The target is a bacterial BLUF domain-containing protein: MNPVTIIYASSAVTRMTDHQLADILRVSVKNNQRDNITGILVYKEGNFMQVLEGDEDMVGKTHAKILADPRHKGVITLIRKPIKNRVFNTWAMGFKNADKLSIDEKKHCSDFLDRPLTDDKYVKDPSIAIRLLLTFNNSIR

The starting binder is a nanobody, numbered sequentially along its chain: QVQLVESGGGLVQAGGSLRLSCAASGSIENAYLAGWYRQAPGKQRELVAAITSEGYIVYADSVKGRFTLSRDNAKNTVYLQMNSLKPEDTAVYYCNVKSSTDYWGQGTQVTVSS

Predicted structure:
Amino acid sequence: MNPVTIIYASSAVTRMTDHQLADILRVSVKNNQRDNITGILVYKEGNFMQVLEGDEDMVGKTHAKILADPRHKGVITLIRKPIKNRVFNTWAMGFKNADKLSIDEKKHCSDFLDRPLTDDKYVKDPSIAIRLLLTFNNSIR
Amino acid sequence: QVQLVESGGGLVQAGGSLRLSCAASGSIENAYLAGWYRQAPGKQRELVAAITSEGYIVYADSVKGRFTLSRDNAKNTVYLQMNSLKPEDTAVYYCNVKSSTDYWGQGTQVTVSS
């Protein structure tokens, strides 16, 4: 087993409703449980940021399905690297809608609310994306 | 501007074969996915087959085992070999290359008769 992490950002083709996001999450949880993949998905103002961790081959195949998914566009892979141990291992797919944060959550996540998830800063310094994902991971129940 | 040119579509009897080609008129920098989608009348466009820059290939369940995607990087060309064709495969087939910009071909009709 060669554990890897992949982080990407993308834009939804059309703005997502809660029902559409729930459908994406339901399918992702089922598939990731089957494939021993873990991660989280963050949605904000029509954009996604996601981390996937697991075996290199399984994550690569899942990432290929994500890249081909017609529900989003403009996919930018921010990180693709081997890891020793998973960091995002709590959920088959944890989810946070950053458009619907409580007052407390807004305080803890404020550093990441002023720019789109597809902002060029994440391309220039992908470690910022890791910090974003860790912050939202800690806010998921 | 790079153009994608599809060829190889047509009319074929069920059980037959077709080979689609998609040639790019030039290099597409930082392409991360290339492949084929199809759309039948009144249906949404769906994935048929795609290959990532890392070499992972995805097939729709409905075509797995019958269709084979391949790529010739020297010719900037992707191919879709379609065997054991069924009437349900009738659609317009679109070549797609994803990079910072999505590139789409104009589409080529595939019609499979009974």

All structures and outcomes here are computed predictions about the interface, not measurements.

Suppose the binder carries Y32E+E54K+S100R. Its Y32, in CDR1, rests on target L67 and V75, its E54 in CDR2 meets R80, and its S100 in CDR3 has no steady partner. Does it become a poorer binder? No, it is predicted to be a better one, and it becomes the current lead. Binder E32 now hydrogen-bonds to target T77, while R100 lies against I76 and forms a salt bridge with D120. These polar pairings plausibly help, though the mutations are not separated here.

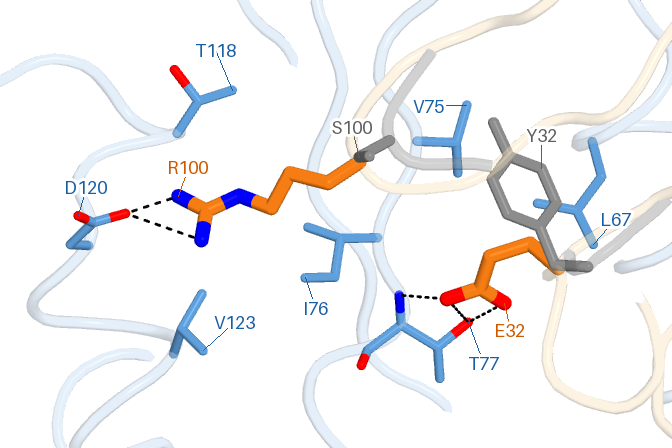
Y32E and S100R near target V75, I76, T77 and D120, with old side chains gray, new ones orange and target residues blue. The close-ups each come from a single predicted structure, whose polar contacts are dashed; a bond that most other predictions lack is treated as absent in the text.

Binder L33, in CDR1, sits against L67 and A68 on a target helix. Does L33W bind more tightly or more loosely than the current lead? Far more loosely, by prediction. No reliable bound arrangement emerges, perhaps because tryptophan is too bulky for the space leucine fills.

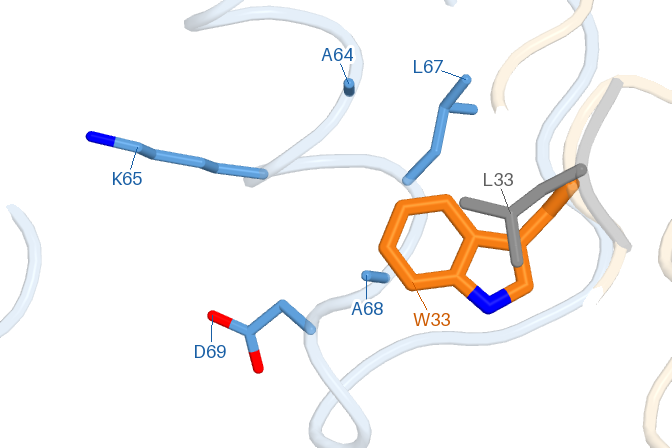
L33W, laid onto the earlier design's pose, beside target A64, L67 and A68.

What is the verdict on R100N, which replaces the binder arginine touching target I76 and D120? Unfavourable: predicted binding goes down. Asparagine finds no steady partner, and binder E32 also loses its packing. A short, neutral side chain apparently cannot supply arginine's reach and charge.

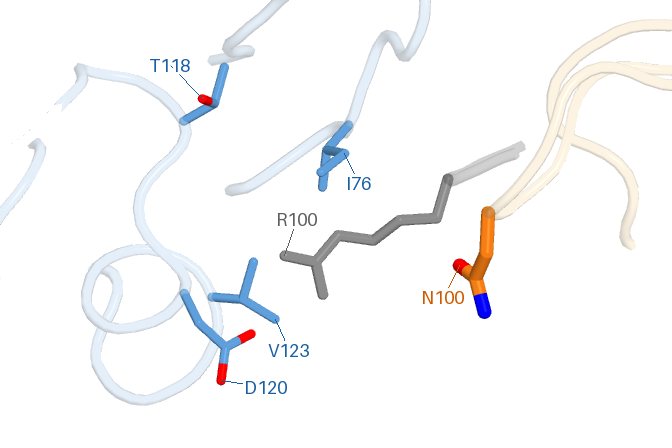
R100N with target I76, T118 and D120.

Binder D102, in CDR3, touches target K73 and hydrogen-bonds to the backbone of G74. Would D102S weaken binding? No, the model favors it, and it joins the current lead. S102 bonds to the main chain of target K73, including a backbone-to-backbone link, and framework residue Y37 gains packing on target A68 and P70, though some contacts with L67 go. A neutral residue may let CDR3 pair more comfortably with this target strand.

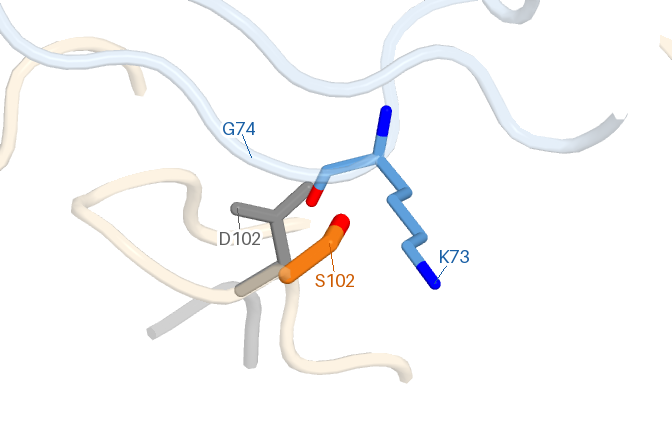
D102S beside target K73 and G74.

Binder E32 now touches target V75, I76 and T77, and S99 in CDR3 pairs its backbone with V75. Is E32H+S99V tighter or looser? Much looser, the prediction says. H32 bonds to the V75 backbone but gives up T77, V99 only grazes V75, and binder K98 loses hydrogen bonds to target D69 and H72. Either mutation could be disturbing the fit along the strand.

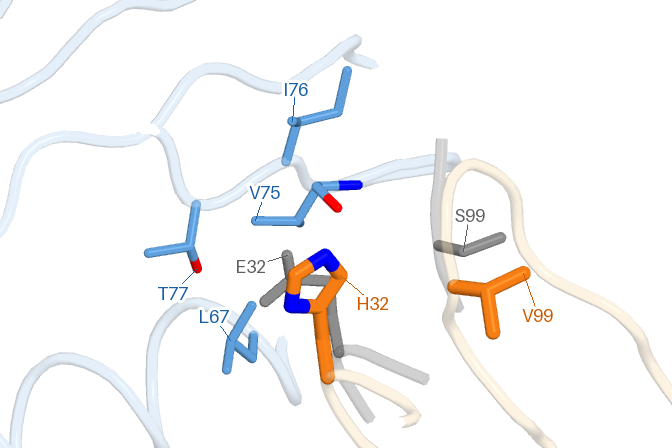
E32H+S99V with target L67, V75, I76 and T77.

How should we judge L33K, again replacing the binder leucine on target L67 and A68? Strongly unfavourable: computed binding falls a long way. Lysine bonds to the L67 backbone, but the leucine's packing is gone and neighbouring E32 loses contacts too. Together with tryptophan, this suggests a site that needs both nonpolar character and modest size.

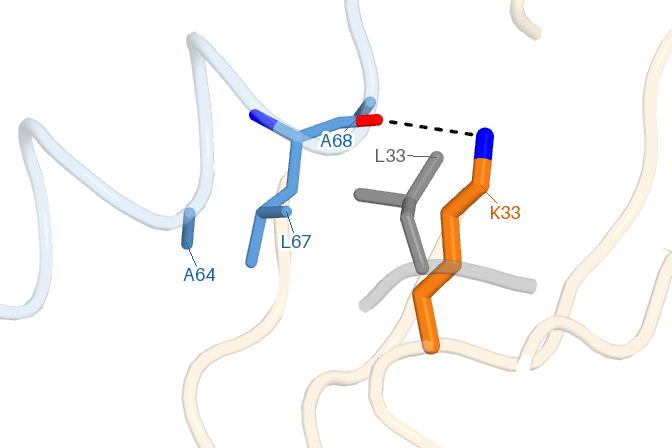
L33K next to target A64, L67 and A68.

Imagine A50L+Y56F+S99T. In CDR2, binder A50 just brushes target A68 and Y56 lies over G60 and K61, while S99 pairs with V75. Is this a poorer binder? Yes, it is predicted to be far poorer. The variant has no dependable placement on the target, so contacts cannot tell us which mutation is responsible.

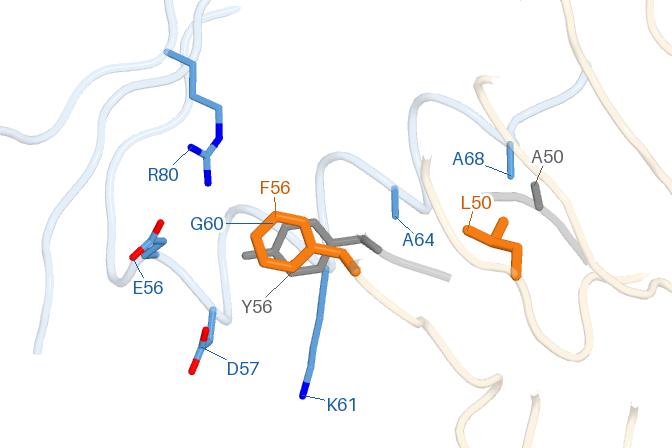
Y56F and A50L near target E56, G60, K61 and A68.

In CDR2, binder S53 has no steady contact and K54 touches target R80. Does S53K+K54F hold more tightly or more loosely? More tightly in the model, and both mutations enter the current lead. K53 only skims target T77, whereas F54 nestles against H63, T77 and R80. The ring probably covers this patch better than lysine and removes a like charge beside R80, although the two mutations arrive together.

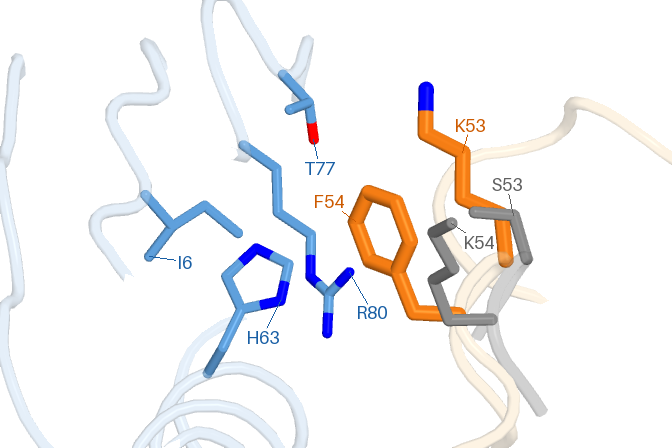
K54F and S53K with target I6, H63, T77 and R80.

What about E32Y+K98R+R100N? Binder E32 bonds to target T77, K98 in CDR3 bonds to the backbones of L67, D69 and H72, and R100 engages I76, T118 and D120. The verdict is unfavourable, with a large predicted drop. No convincing complex forms. R100N already hurt on its own, but the shares of the other two are unknown.

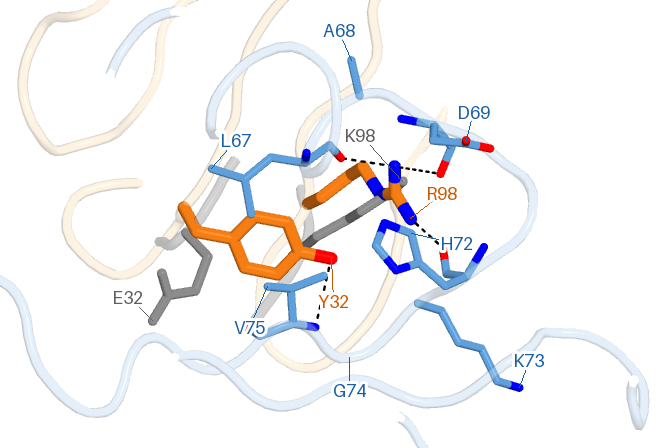
K98R and E32Y near target L67, D69, H72 and V75.

Suppose we have T52K+K98G+S99I, where binder T52 in CDR2 rests on target A64, K98 makes its backbone bonds and S99 pairs with V75. Does binding suffer? Yes, severely, according to the prediction. The binder's position becomes uncertain. Glycine cannot replace lysine's side-chain hydrogen bonds, which is one possible cause among the three mutations.

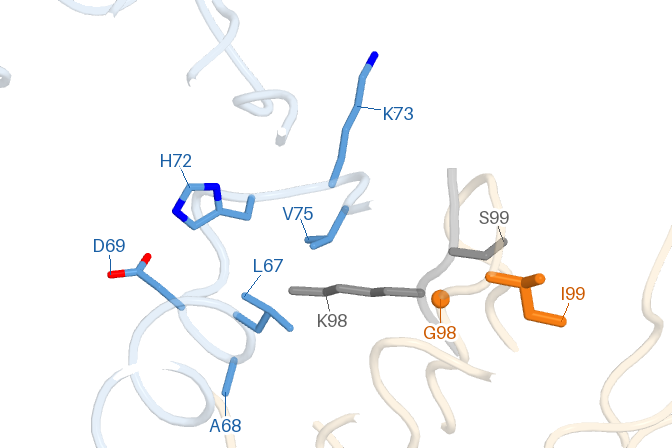
K98G and S99I, laid onto the earlier design's pose, with target L67, D69, H72 and V75.

Binder F54 covers target H63, T77 and R80. Is F54E tighter or looser than the current lead? Looser, as computed. Glutamate keeps only the R80 contact. An acid beside an arginine looks attractive, but the ring's broader packing seems to be worth more.

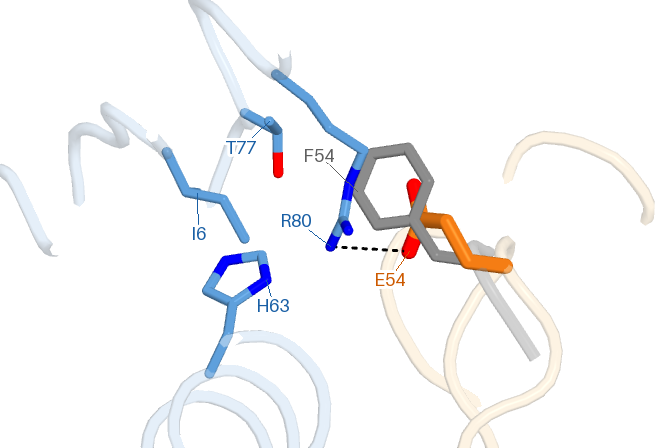
F54E among target H63, T77 and R80.

What verdict fits K53R+K98S+R100Q, given that binder K53 skims target T77, K98 bonds to L67, D69 and H72, and R100 pairs with D120? Very unfavourable: expected binding drops sharply. R53 remains marginal, S98 has no steady partner, and Q100 keeps I76 without the salt bridge. Binder S102 also lets go of target K73. Losing both CDR3 positive charges likely loosens the loop, though neither loss is isolated here.

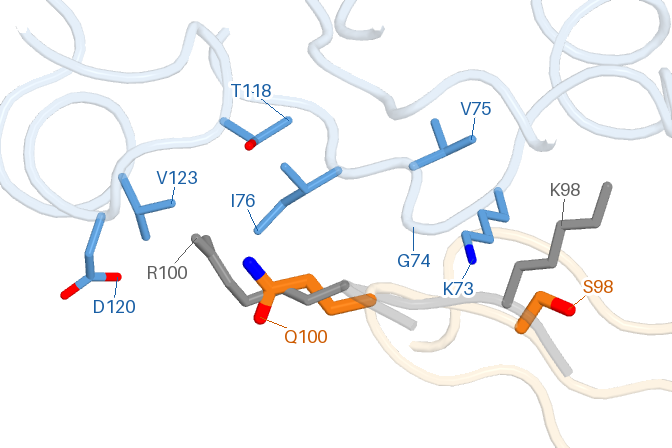
R100Q and K98S near target K73, I76, T118 and D120.

Binder L33 touches target L67 and A68, T52 touches A64, and R100 reaches D120. Would L33F+T52R+R100F make a poorer binder? Yes, a much poorer one in the prediction. No trustworthy binding mode appears. Crowding against the helix and loss of the salt bridge are both plausible reasons, and we cannot separate them.

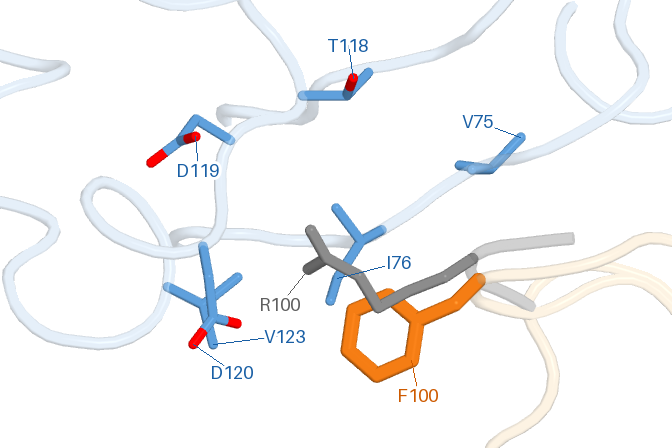
R100F, laid onto the earlier design's pose, with target I76, T118 and D120.

Does S99Y, at the binder residue paired with the backbone of target V75, tighten or loosen binding? Neither: it is predicted to bind about as well, and the current lead keeps serine. Tyrosine preserves the same main-chain bond, so side-chain size seems to matter little. Valine, threonine and isoleucine appeared here only alongside other mutations, leaving it open whether their branched shape is harmful.

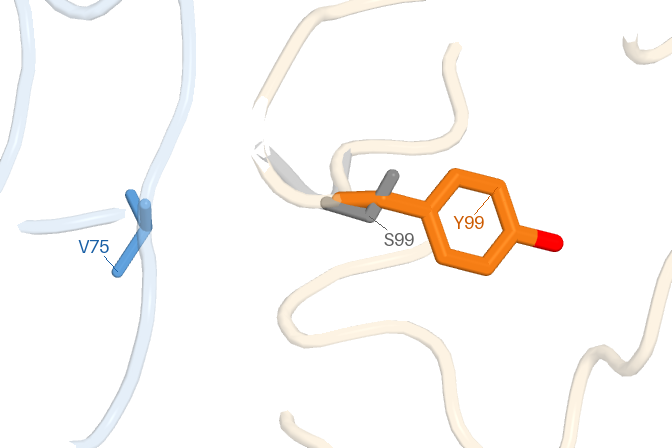
S99Y beside target V75.

How do we rate T52A+F54W+R100K? Binder T52 meets target A64, F54 covers H63, T77 and R80, and R100 engages I76, T118 and D120. Unfavourable: modelled binding declines. A52 still touches A64, but W54 misses H63, and K100 keeps I76 and the salt bridge while losing the bond to T118. Either lost contact might account for the decline.

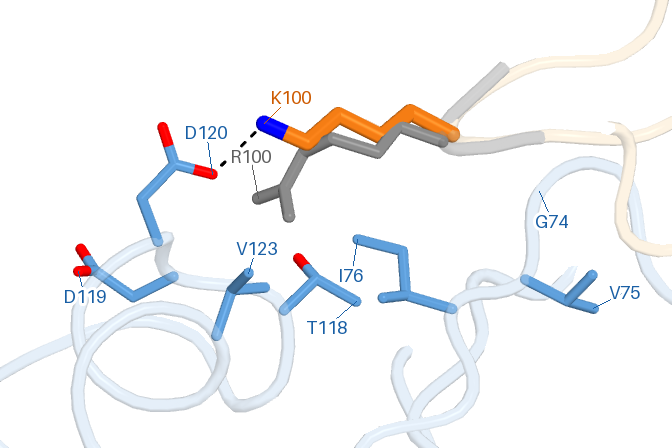
R100K with target I76, T118 and D120.

Binder S102 hydrogen-bonds to the main chain of target K73. With S102Q, would the binder be poorer? No, it is predicted to be about as good, and serine stays. Glutamine retains the backbone-to-backbone bond and trades the other hydrogen bond for packing on K73. This fits the idea that main-chain pairing matters most here, and that both neutral residues allow it.

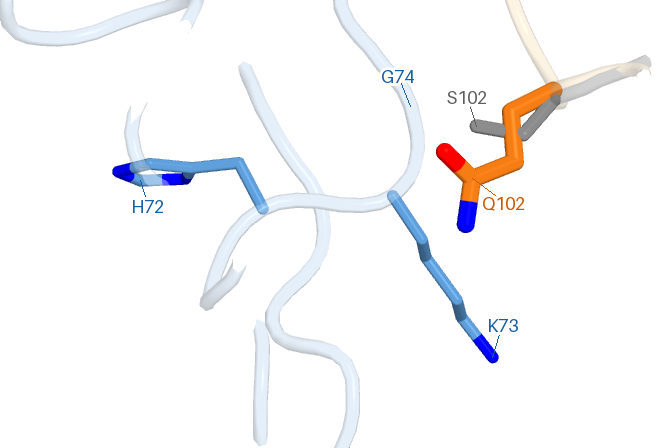
S102Q beside target H72, K73 and G74.

The best design overall is therefore Y32E+S53K+E54F+S100R+D102S. It has a confidently modelled interface and is predicted to bind far better than the starting nanobody.

Its sequence is: QVQLVESGGGLVQAGGSLRLSCAASGSIENAELAGWYRQAPGKQRELVAAITKFGYIVYADSVKGRFTLSRDNAKNTVYLQMNSLKPEDTAVYYCNVKSRTSYWGQGTQVTVSS

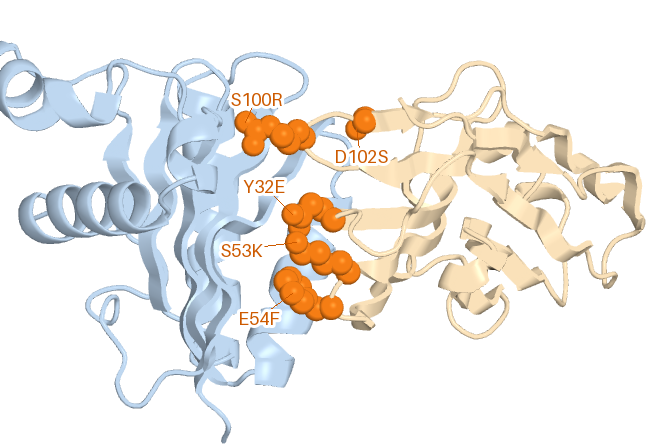
The final complex, with the target pale blue, the binder pale orange and side chains that differ from the start as orange spheres.

So what does this target want from a binder? Along its K73 to T77 strand, the predictions favor main-chain pairing from binder positions 99 and 102, where serine serves and tyrosine at 99 or glutamine at 102 is tolerated. They also favor arginine at binder 100, reaching target I76, T118 and D120. The best design has glutamate at 32 bonding to target T77 and lysine at 98 bonding to the backbone around D69, though neither is tested alone.

Against the target helix, the predictions favor a medium-sized nonpolar residue at binder 33, namely leucine, with Y37, L47, T52, Y56 and V58 supplying further contacts. At binder 54 they favor a phenylalanine ring across target H63, T77 and R80. They argue against tryptophan or lysine at 33, glutamate at 54, a short neutral residue at 100 and aspartate at 102.